User: The target is an ABM domain-containing protein from Actinomycetota, possibly a single domain of it, and the design is a 94-residue minibinder.

Target sequence: MIIRVTDTAIDPEDLERCTRMLKDHITPALASLSGSRGIEIHVRVDESHGDLVEVAVVSRWDHRDAMELAVRSDEYTDAMAELRPLFQQAPIVRIFELVD

Starting binder: NKKKEKFKKEVEEETKEVEEKLEEFFKSQGSNLKFEVELSEKPGGQYVLRIKITDPNDPNFEEEFELYITEKGVKKEFKNFLKQIIQEYKFYSQ

Structure prediction before any mutation:
Amino acid sequence: MIIRVTDTAIDPEDLERCTRMLKDHITPALASLSGSRGIEIHVRVDESHGDLVEVAVVSRWDHRDAMELAVRSDEYTDAMAELRPLFQQAPIVRIFELVD
Amino acid sequence: NKKKEKFKKEVEEETKEVEEKLEEFFKSQGSNLKFEVELSEKPGGQYVLRIKITDPNDPNFEEEFELYITEKGVKKEFKNFLKQIIQEYKFYSQ
């Protein structure tokens, strides 16, 4: 199982709007695609990112090919383009393999 | 049309400059990190720039930066994007 973590920083004033847009647009865009095994939205609470709040989208995939197709889909990239004005930095993506 | 073509050329030129500056940066640091650049054009004049960073010494290291580009603020967005990537790896050990 492949884990994709997309991480960015958000102005605290925009956090509620950002998480709502992620739930309304990103989650469905990734959840409806073949090989998708779960999407979570994480808001970092232990330390501030300076004056910003770190937000991550964690998605799970059966295999890498399903993940690569999903994040290049019009549904995903259109939603990310709408969210872009809220990002205080470019999203950073990290890829993991699940170790059971 | 001419405006759309001018914008496309600007995006391609800024992408090339980011690529050249990243190559210079990693070389100047003596870094083993490698990068790949993907520029995708979407209908309606939008672009997605993805820069993937890998480490030949760590096959599990894979990071990617995504820039969603519209027709406004291109030079500033590319400058900030490059600055962010450099900042992320300026202390990366070999």
């Amino acid at each position: 199982m492949i884990i994709r973590v997309t991480d960015t920083a958000i102005d605290p004033e925009d956090l509620e709007r950002c998480t709502r847009m992620l739930k309304d647009h990103i989650t469905p865009a990734l959840a409806s695609l073949s090989g998708s095994r779960g999407i979570e939205i994480h808001v970092r609470v232990d330390e501030s990112h300076g004056d910003l709040v770190e937000v991550a989208v964690v998605s799970r995939w059966d295999h890498r090919d399903a993940m690569e197709l999903a994040v290049r889909s019009d549904e995903y990239t259109d939603a990310m383009a709408e969210l872009r004005p809220l990002f205080q930095q470019a999203p950073i993506v990290r890829i993991f393999e699940l170790v059971d | 049309n001419k405006k759309k073509e001018k914008f496309k050329k600007e995006v391609e030129e800024e992408t090339k400059e980011v690529e050249e500056k990243l190559e210079e940066f990693f070389k100047s640091q003596g870094s083993n990190l490698k990068f790949e650049v993907e520029l995708s054009e979407k209908p309606g004049g939008q672009y997605v720039l993805r820069i993937k960073i890998t480490d030949p010494n760590d096959p599990n290291f894979e990071e990617e930066f995504e820039l969603y580009i519209t027709e406004k603020g291109v030079k500033k967005e590319f400058k900030n994007f490059l600055k962010q990537i450099i900042q992320e790896y300026k202390f990366y050990s070999q």

Where do they meet?

Expert: The binder's third strand pairs with the target's strand at P91 to I95, beside target R4. Neighboring binder residues face the target's helical stretch from V71 to R84, and target R64 lies near the strand's end. Every structure and outcome here is computed, and none is measured.

User: Edits are to the binder, and each round is compared with the parent sequence, the best so far. What does E62R+Y68F do?

Expert: E62 forms a salt bridge with target R64, and Y68 rests against target T77, M80, A81 and R84. Predicted binding is much weaker. R62 gains a backbone hydrogen bond to target I95 but puts a positive charge beside R64, while F68 loses the packing on T77 and R84. Either edit could be responsible.

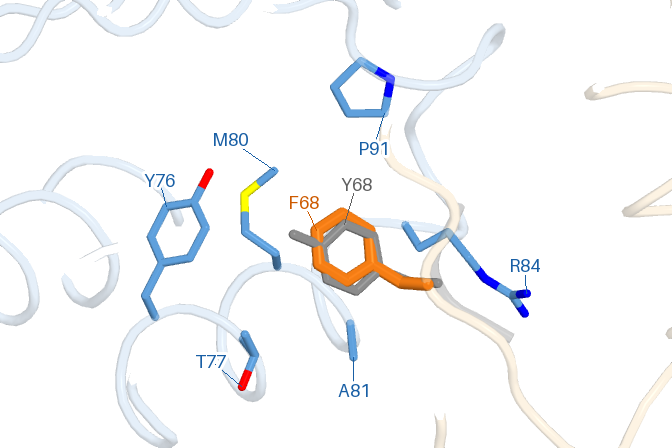
Y68F near target T77, M80, A81 and R84, with the old side chain gray, the new one orange and target residues blue. In every panel, a dashed line is a polar contact in that particular model; the discussion ignores those that don't recur across predictions.

User: And E63M+E88Q?

Expert: Both glutamates form salt bridges with target R94, and E63 also packs against it. The variant scores below the parent sequence. Both new side chains settle on target I92, which probably fails to make up for leaving R94 without its acidic partners.

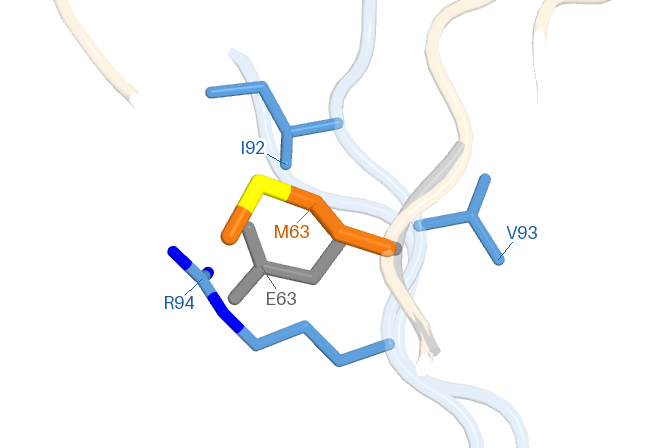
E63M beside target I92, V93 and R94.

User: What about R50G+E66H?

Expert: R50 lies against target R72 and hydrogen-bonds to the backbone of V71. E66 pairs with the backbone of target P91, touches V93 and forms a salt bridge with R4. The calculation strongly disfavors the change and finds no reliable pose. Glycine may loosen the binder's strand, or histidine may fit poorly.

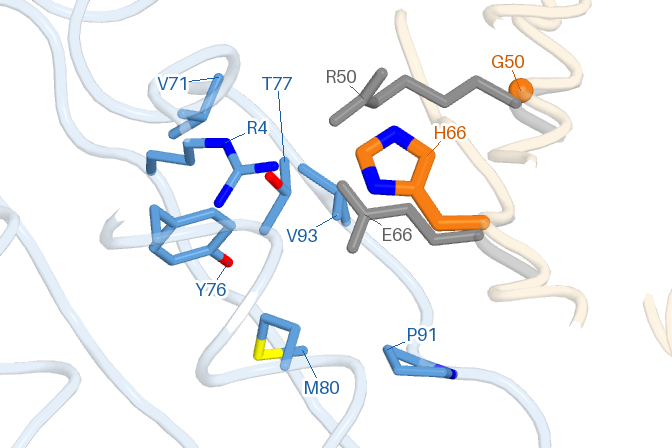
R50G+E66H near target R4, V71, P91 and V93.

User: Next is S40E+E66V.

Expert: S40 has no lasting target contact, and E66 again meets target R4, P91 and V93. The modelled interaction gets stronger, so this becomes the parent sequence. V66 keeps the backbone bond to P91 without the salt bridge, and E40 only grazes target R72. Binder K42 gains contacts with target D74 and the R72 backbone, though it loses its bridge to D78. Valine's preference for strands may help, but neither edit is tested alone.

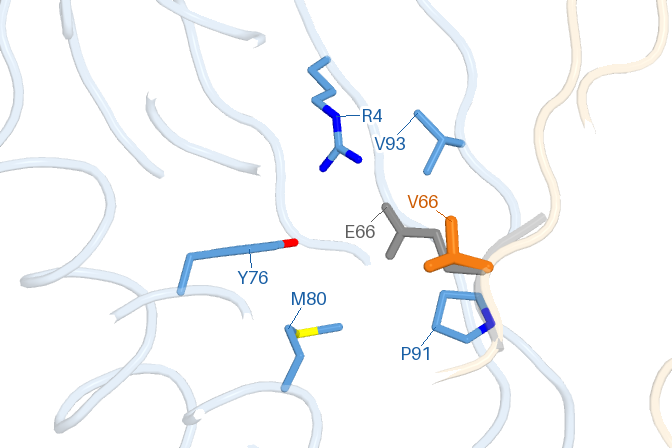
E66V near target R4, M80, P91 and V93.

User: How does K42I+T70L+E77K fare?

Expert: K42 reaches target R72, D74 and T77, with a salt bridge to D74. Binder T70 hydrogen-bonds to target R84, and binder E77 packs against it. This comes out far behind in the prediction, with no dependable placement. Plausibly, the edits remove polar partners while bringing a positive charge toward R84.

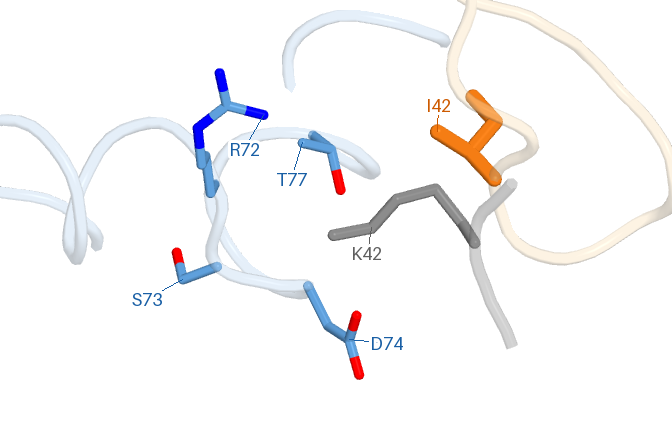
K42I near target R72, S73, D74 and T77.

User: What happens with E64D+F65L+Y68V?

Expert: Binder E64 pairs with the backbone of target V93, F65 packs against I92, and Y68 covers the target helix from T77 to R84. Predicted binding is far weaker, and the pose is uncertain. All three side chains shrink, so lost packing is a likely cause, and aspartate also tends to suit strands poorly.

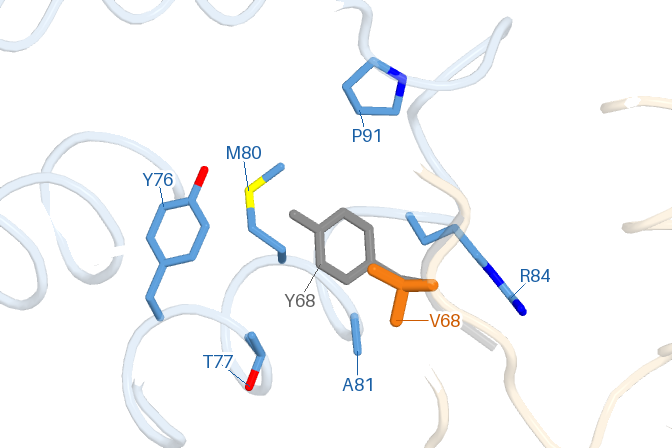
Y68V overlaid on the parent's pose, near target T77, M80, A81 and R84.

User: And R50Y+N80K+E88H?

Expert: R50 presses against target R72 despite their shared charge. N80 has no regular contact, and E88 now just brushes target I92 and R94. The calculation favors this variant, and all three edits enter the parent sequence. Y50 still packs on R72, K80 skims target F87 and Q88, and H88 stays marginal. An aromatic ring can lie against arginine without repelling it, a plausible but unisolated source of the gain.

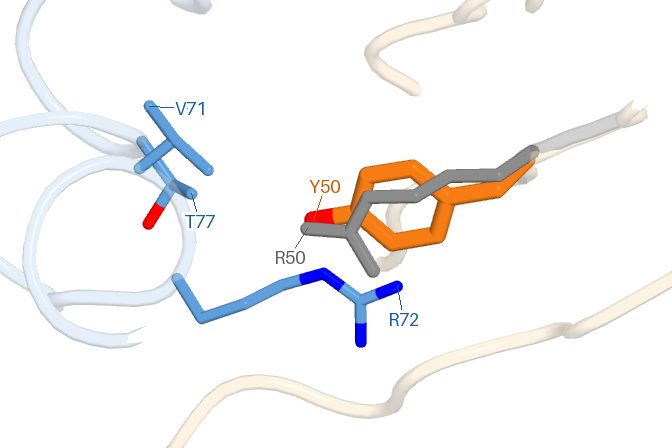
R50Y near target V71, R72 and T77.

User: What does E14Y+G73Q change?

Expert: Binder E14, in the first helix, and G73, in a loop, make no sustained target contact. Predicted binding is about the same. Neither replacement engages the target, and the parent sequence stays.

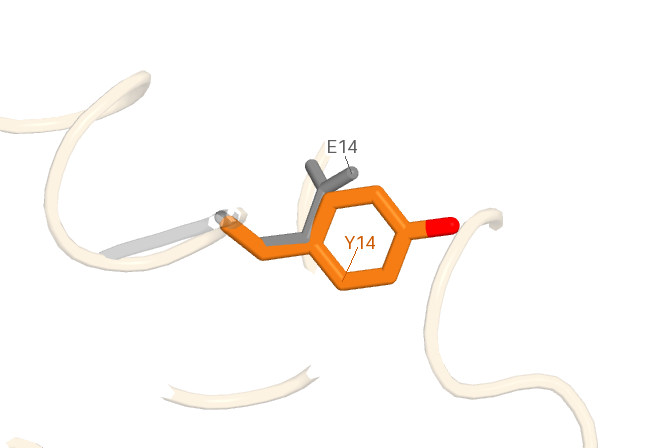
E14Y, with no target residue close enough to draw.

User: And Q29E+G73Q+K83N?

Expert: None of these binder residues holds a contact with the target. The variant scores level with the parent sequence and is not kept. The new side chains also stay clear, which probably explains why the altered charge matters little.

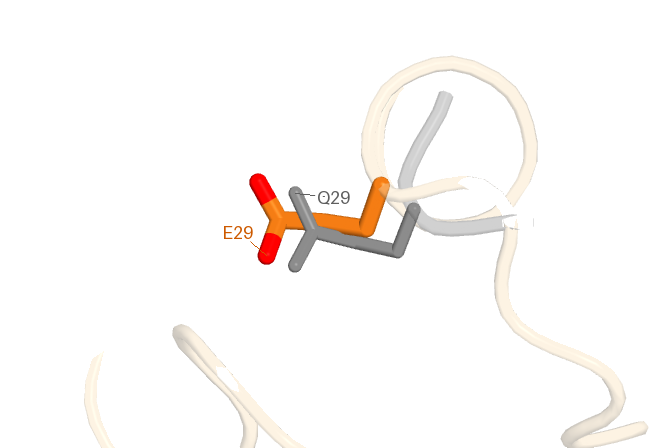
Q29E, with no target residue within drawing range.

User: What about E62D+E63L+E64R?

Expert: E62 and E63 form salt bridges with target R64 and R94, respectively, and binder E64 pairs with the V93 backbone. The modelled interaction gets much weaker. D62 keeps its bridge, but L63 only packs on R94. The new arginine gains packing and a bridge to target E68, yet sits close to target R64. That repulsion and the lost R94 bridge may outweigh the gains.

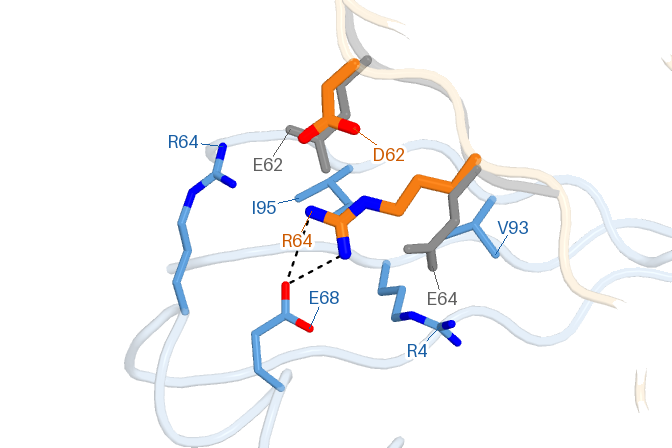
E62D+E64R near target R4, R64, E68, V93 and I95.

User: How about Y50D+E62Q?

Expert: Y50 lies on target R72, and E62 pairs with target R64. The variant comes out behind in the prediction. D50 makes no stable contact, despite a charge that might attract arginine, and Q62 only brushes R64 and the target strand. Losing the ring's packing and the salt bridge could each contribute.

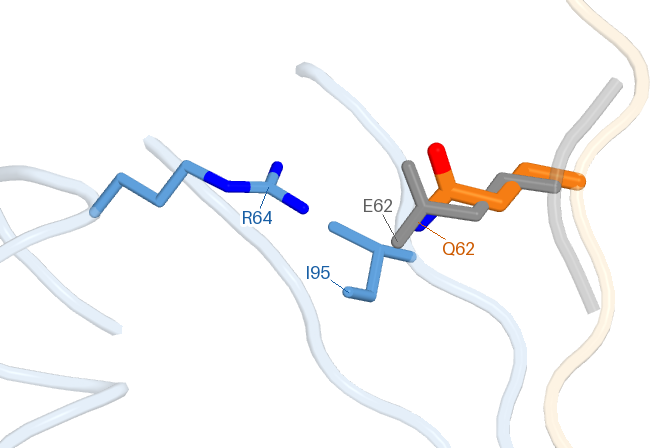
E62Q near target R64 and I95.

User: What does E62A+E63Q+E64R give?

Expert: These glutamates meet target R64, R94 and the V93 backbone, in that order. It scores far below the parent sequence, and no binding arrangement is predicted with confidence. Turning an acidic stretch positive probably suits this arginine-rich surface badly.

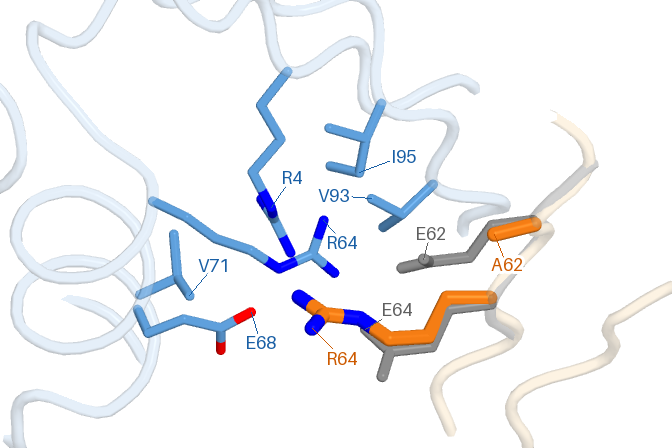
E62A+E64R overlaid on the parent's pose, near target R4, R64, E68 and V93.

User: And Y50F+E63I+E64Q?

Expert: Y50 packs on target R72, E63 bridges to R94, and E64 bonds to the V93 backbone. Predicted binding is weaker. F50 preserves the packing and Q64 the backbone bond, and binder E40 gains a salt bridge with R72. However, I63 hardly reaches R94, and binder K42 loses its hydrogen bond to target T77. The missing R94 bridge is a reasonable suspect.

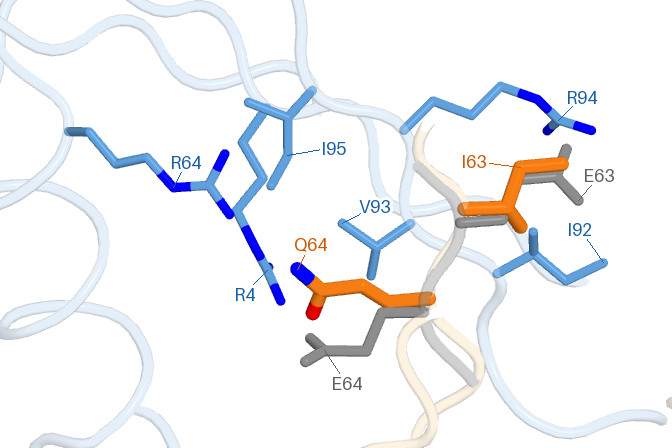
E63I+E64Q near target R64, I92, V93 and R94.

User: What comes of E62L+E64Y?

Expert: E62 supplies the bridge to target R64, while binder E64 contacts the V93 backbone. The calculation disfavors the pair. Y64 keeps that bond, hydrogen-bonds to target R4 and packs on V93 and I95, but L62 merely skims the strand. The extra packing apparently cannot replace the lost negative charge.

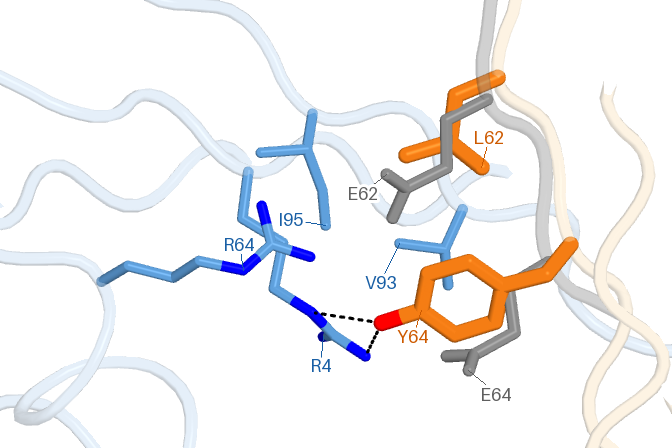
E62L+E64Y near target R4, R64, V93 and I95.

User: Next is E38W+H88I.

Expert: E38 forms a salt bridge with target R72, and H88 lightly touches target I92 and R94. The modelled interaction gets far weaker. W38 packs on R72 without pairing its charge, and I88 only grazes I92. The lost bridge may matter most, though the contacts hardly explain so large a drop.

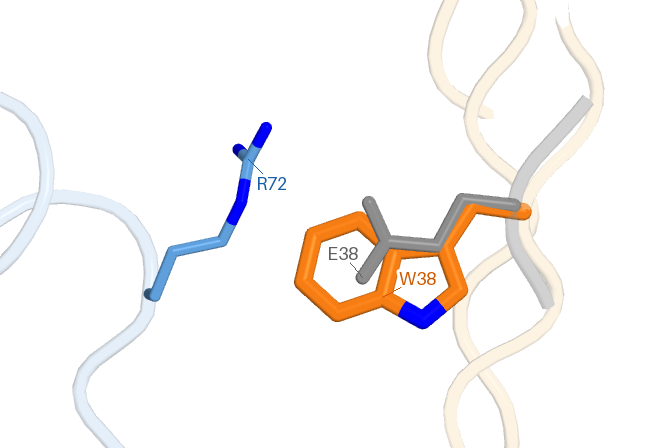
E38W beside target R72.

User: What about V66F+Q84I?

Expert: V66 pairs with the backbone of target P91. Binder Q84 packs on target Q89 and A90 and hydrogen-bonds to the A90 backbone. The variant falls far behind in the prediction and has no trustworthy pose. Isoleucine's side chain cannot make that hydrogen bond, and a ring at 66 may crowd the site, as histidine may have earlier.

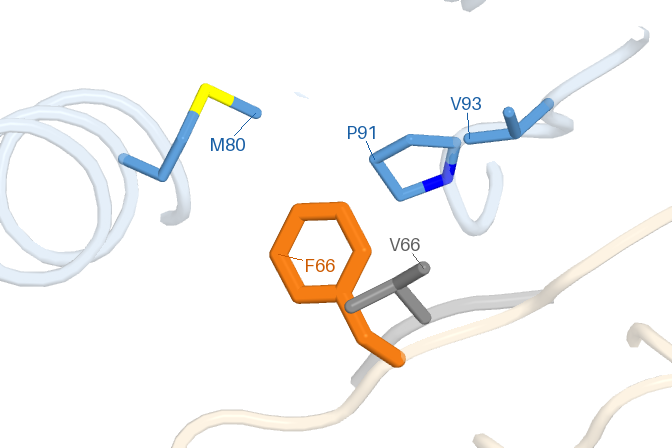
V66F near target M80, P91 and V93.

User: And S28E+E41V?

Expert: Neither binder residue keeps a contact with the target. Predicted binding is essentially unchanged, so the parent sequence stands. The replacements make no contact either, although neighboring K42 loses its hydrogen bond to target T77.

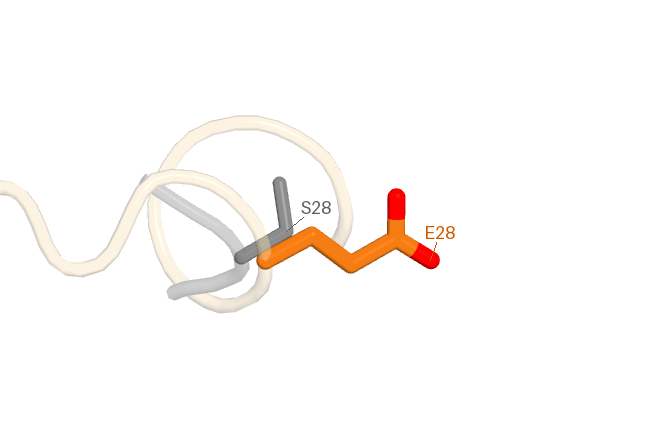
S28E, with no target residue near enough to show.

User: Which design is best overall?

Expert: The one carrying S40E+R50Y+E66V+N80K+E88H. It scores above the starting binder, and its interface is predicted with confidence.

Final binder: NKKKEKFKKEVEEETKEVEEKLEEFFKSQGSNLKFEVELEEKPGGQYVLYIKITDPNDPNFEEEFVLYITEKGVKKEFKKFLKQIIQHYKFYSQ

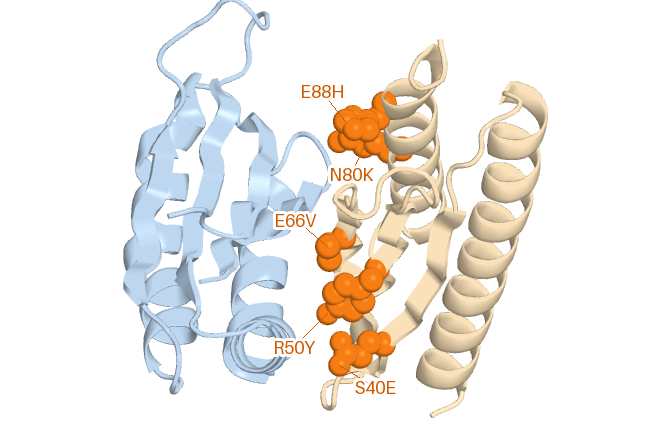
The final complex, with the target pale blue, the binder pale orange and side chains that differ from the start as orange spheres.

User: So what does this target want from a binder?

Expert: The predictions favor a strand that pairs with target V93 and P91 through binder positions 64 and 66, with compact valine at 66. Around it, they favor glutamates at binder 38, 62 and 63, facing target R72, R64 and R94, and lysine at 42 facing target D74.

They also favor aromatic packing: binder Y50 on target R72, F65 on I92, and Y68 on the helix from T77 to R84. Binder F81 and Q84 cover target A90, with Q84 adding a hydrogen bond.

The calculations argue against removing the acids at binder 62 to 64, putting positive charge near target R64, trading salt bridges for hydrophobic contact, shrinking the aromatic residues, or placing a ring at 66. Edits away from the interface change little. Because every round combines edits, the preference at any single position remains an inference.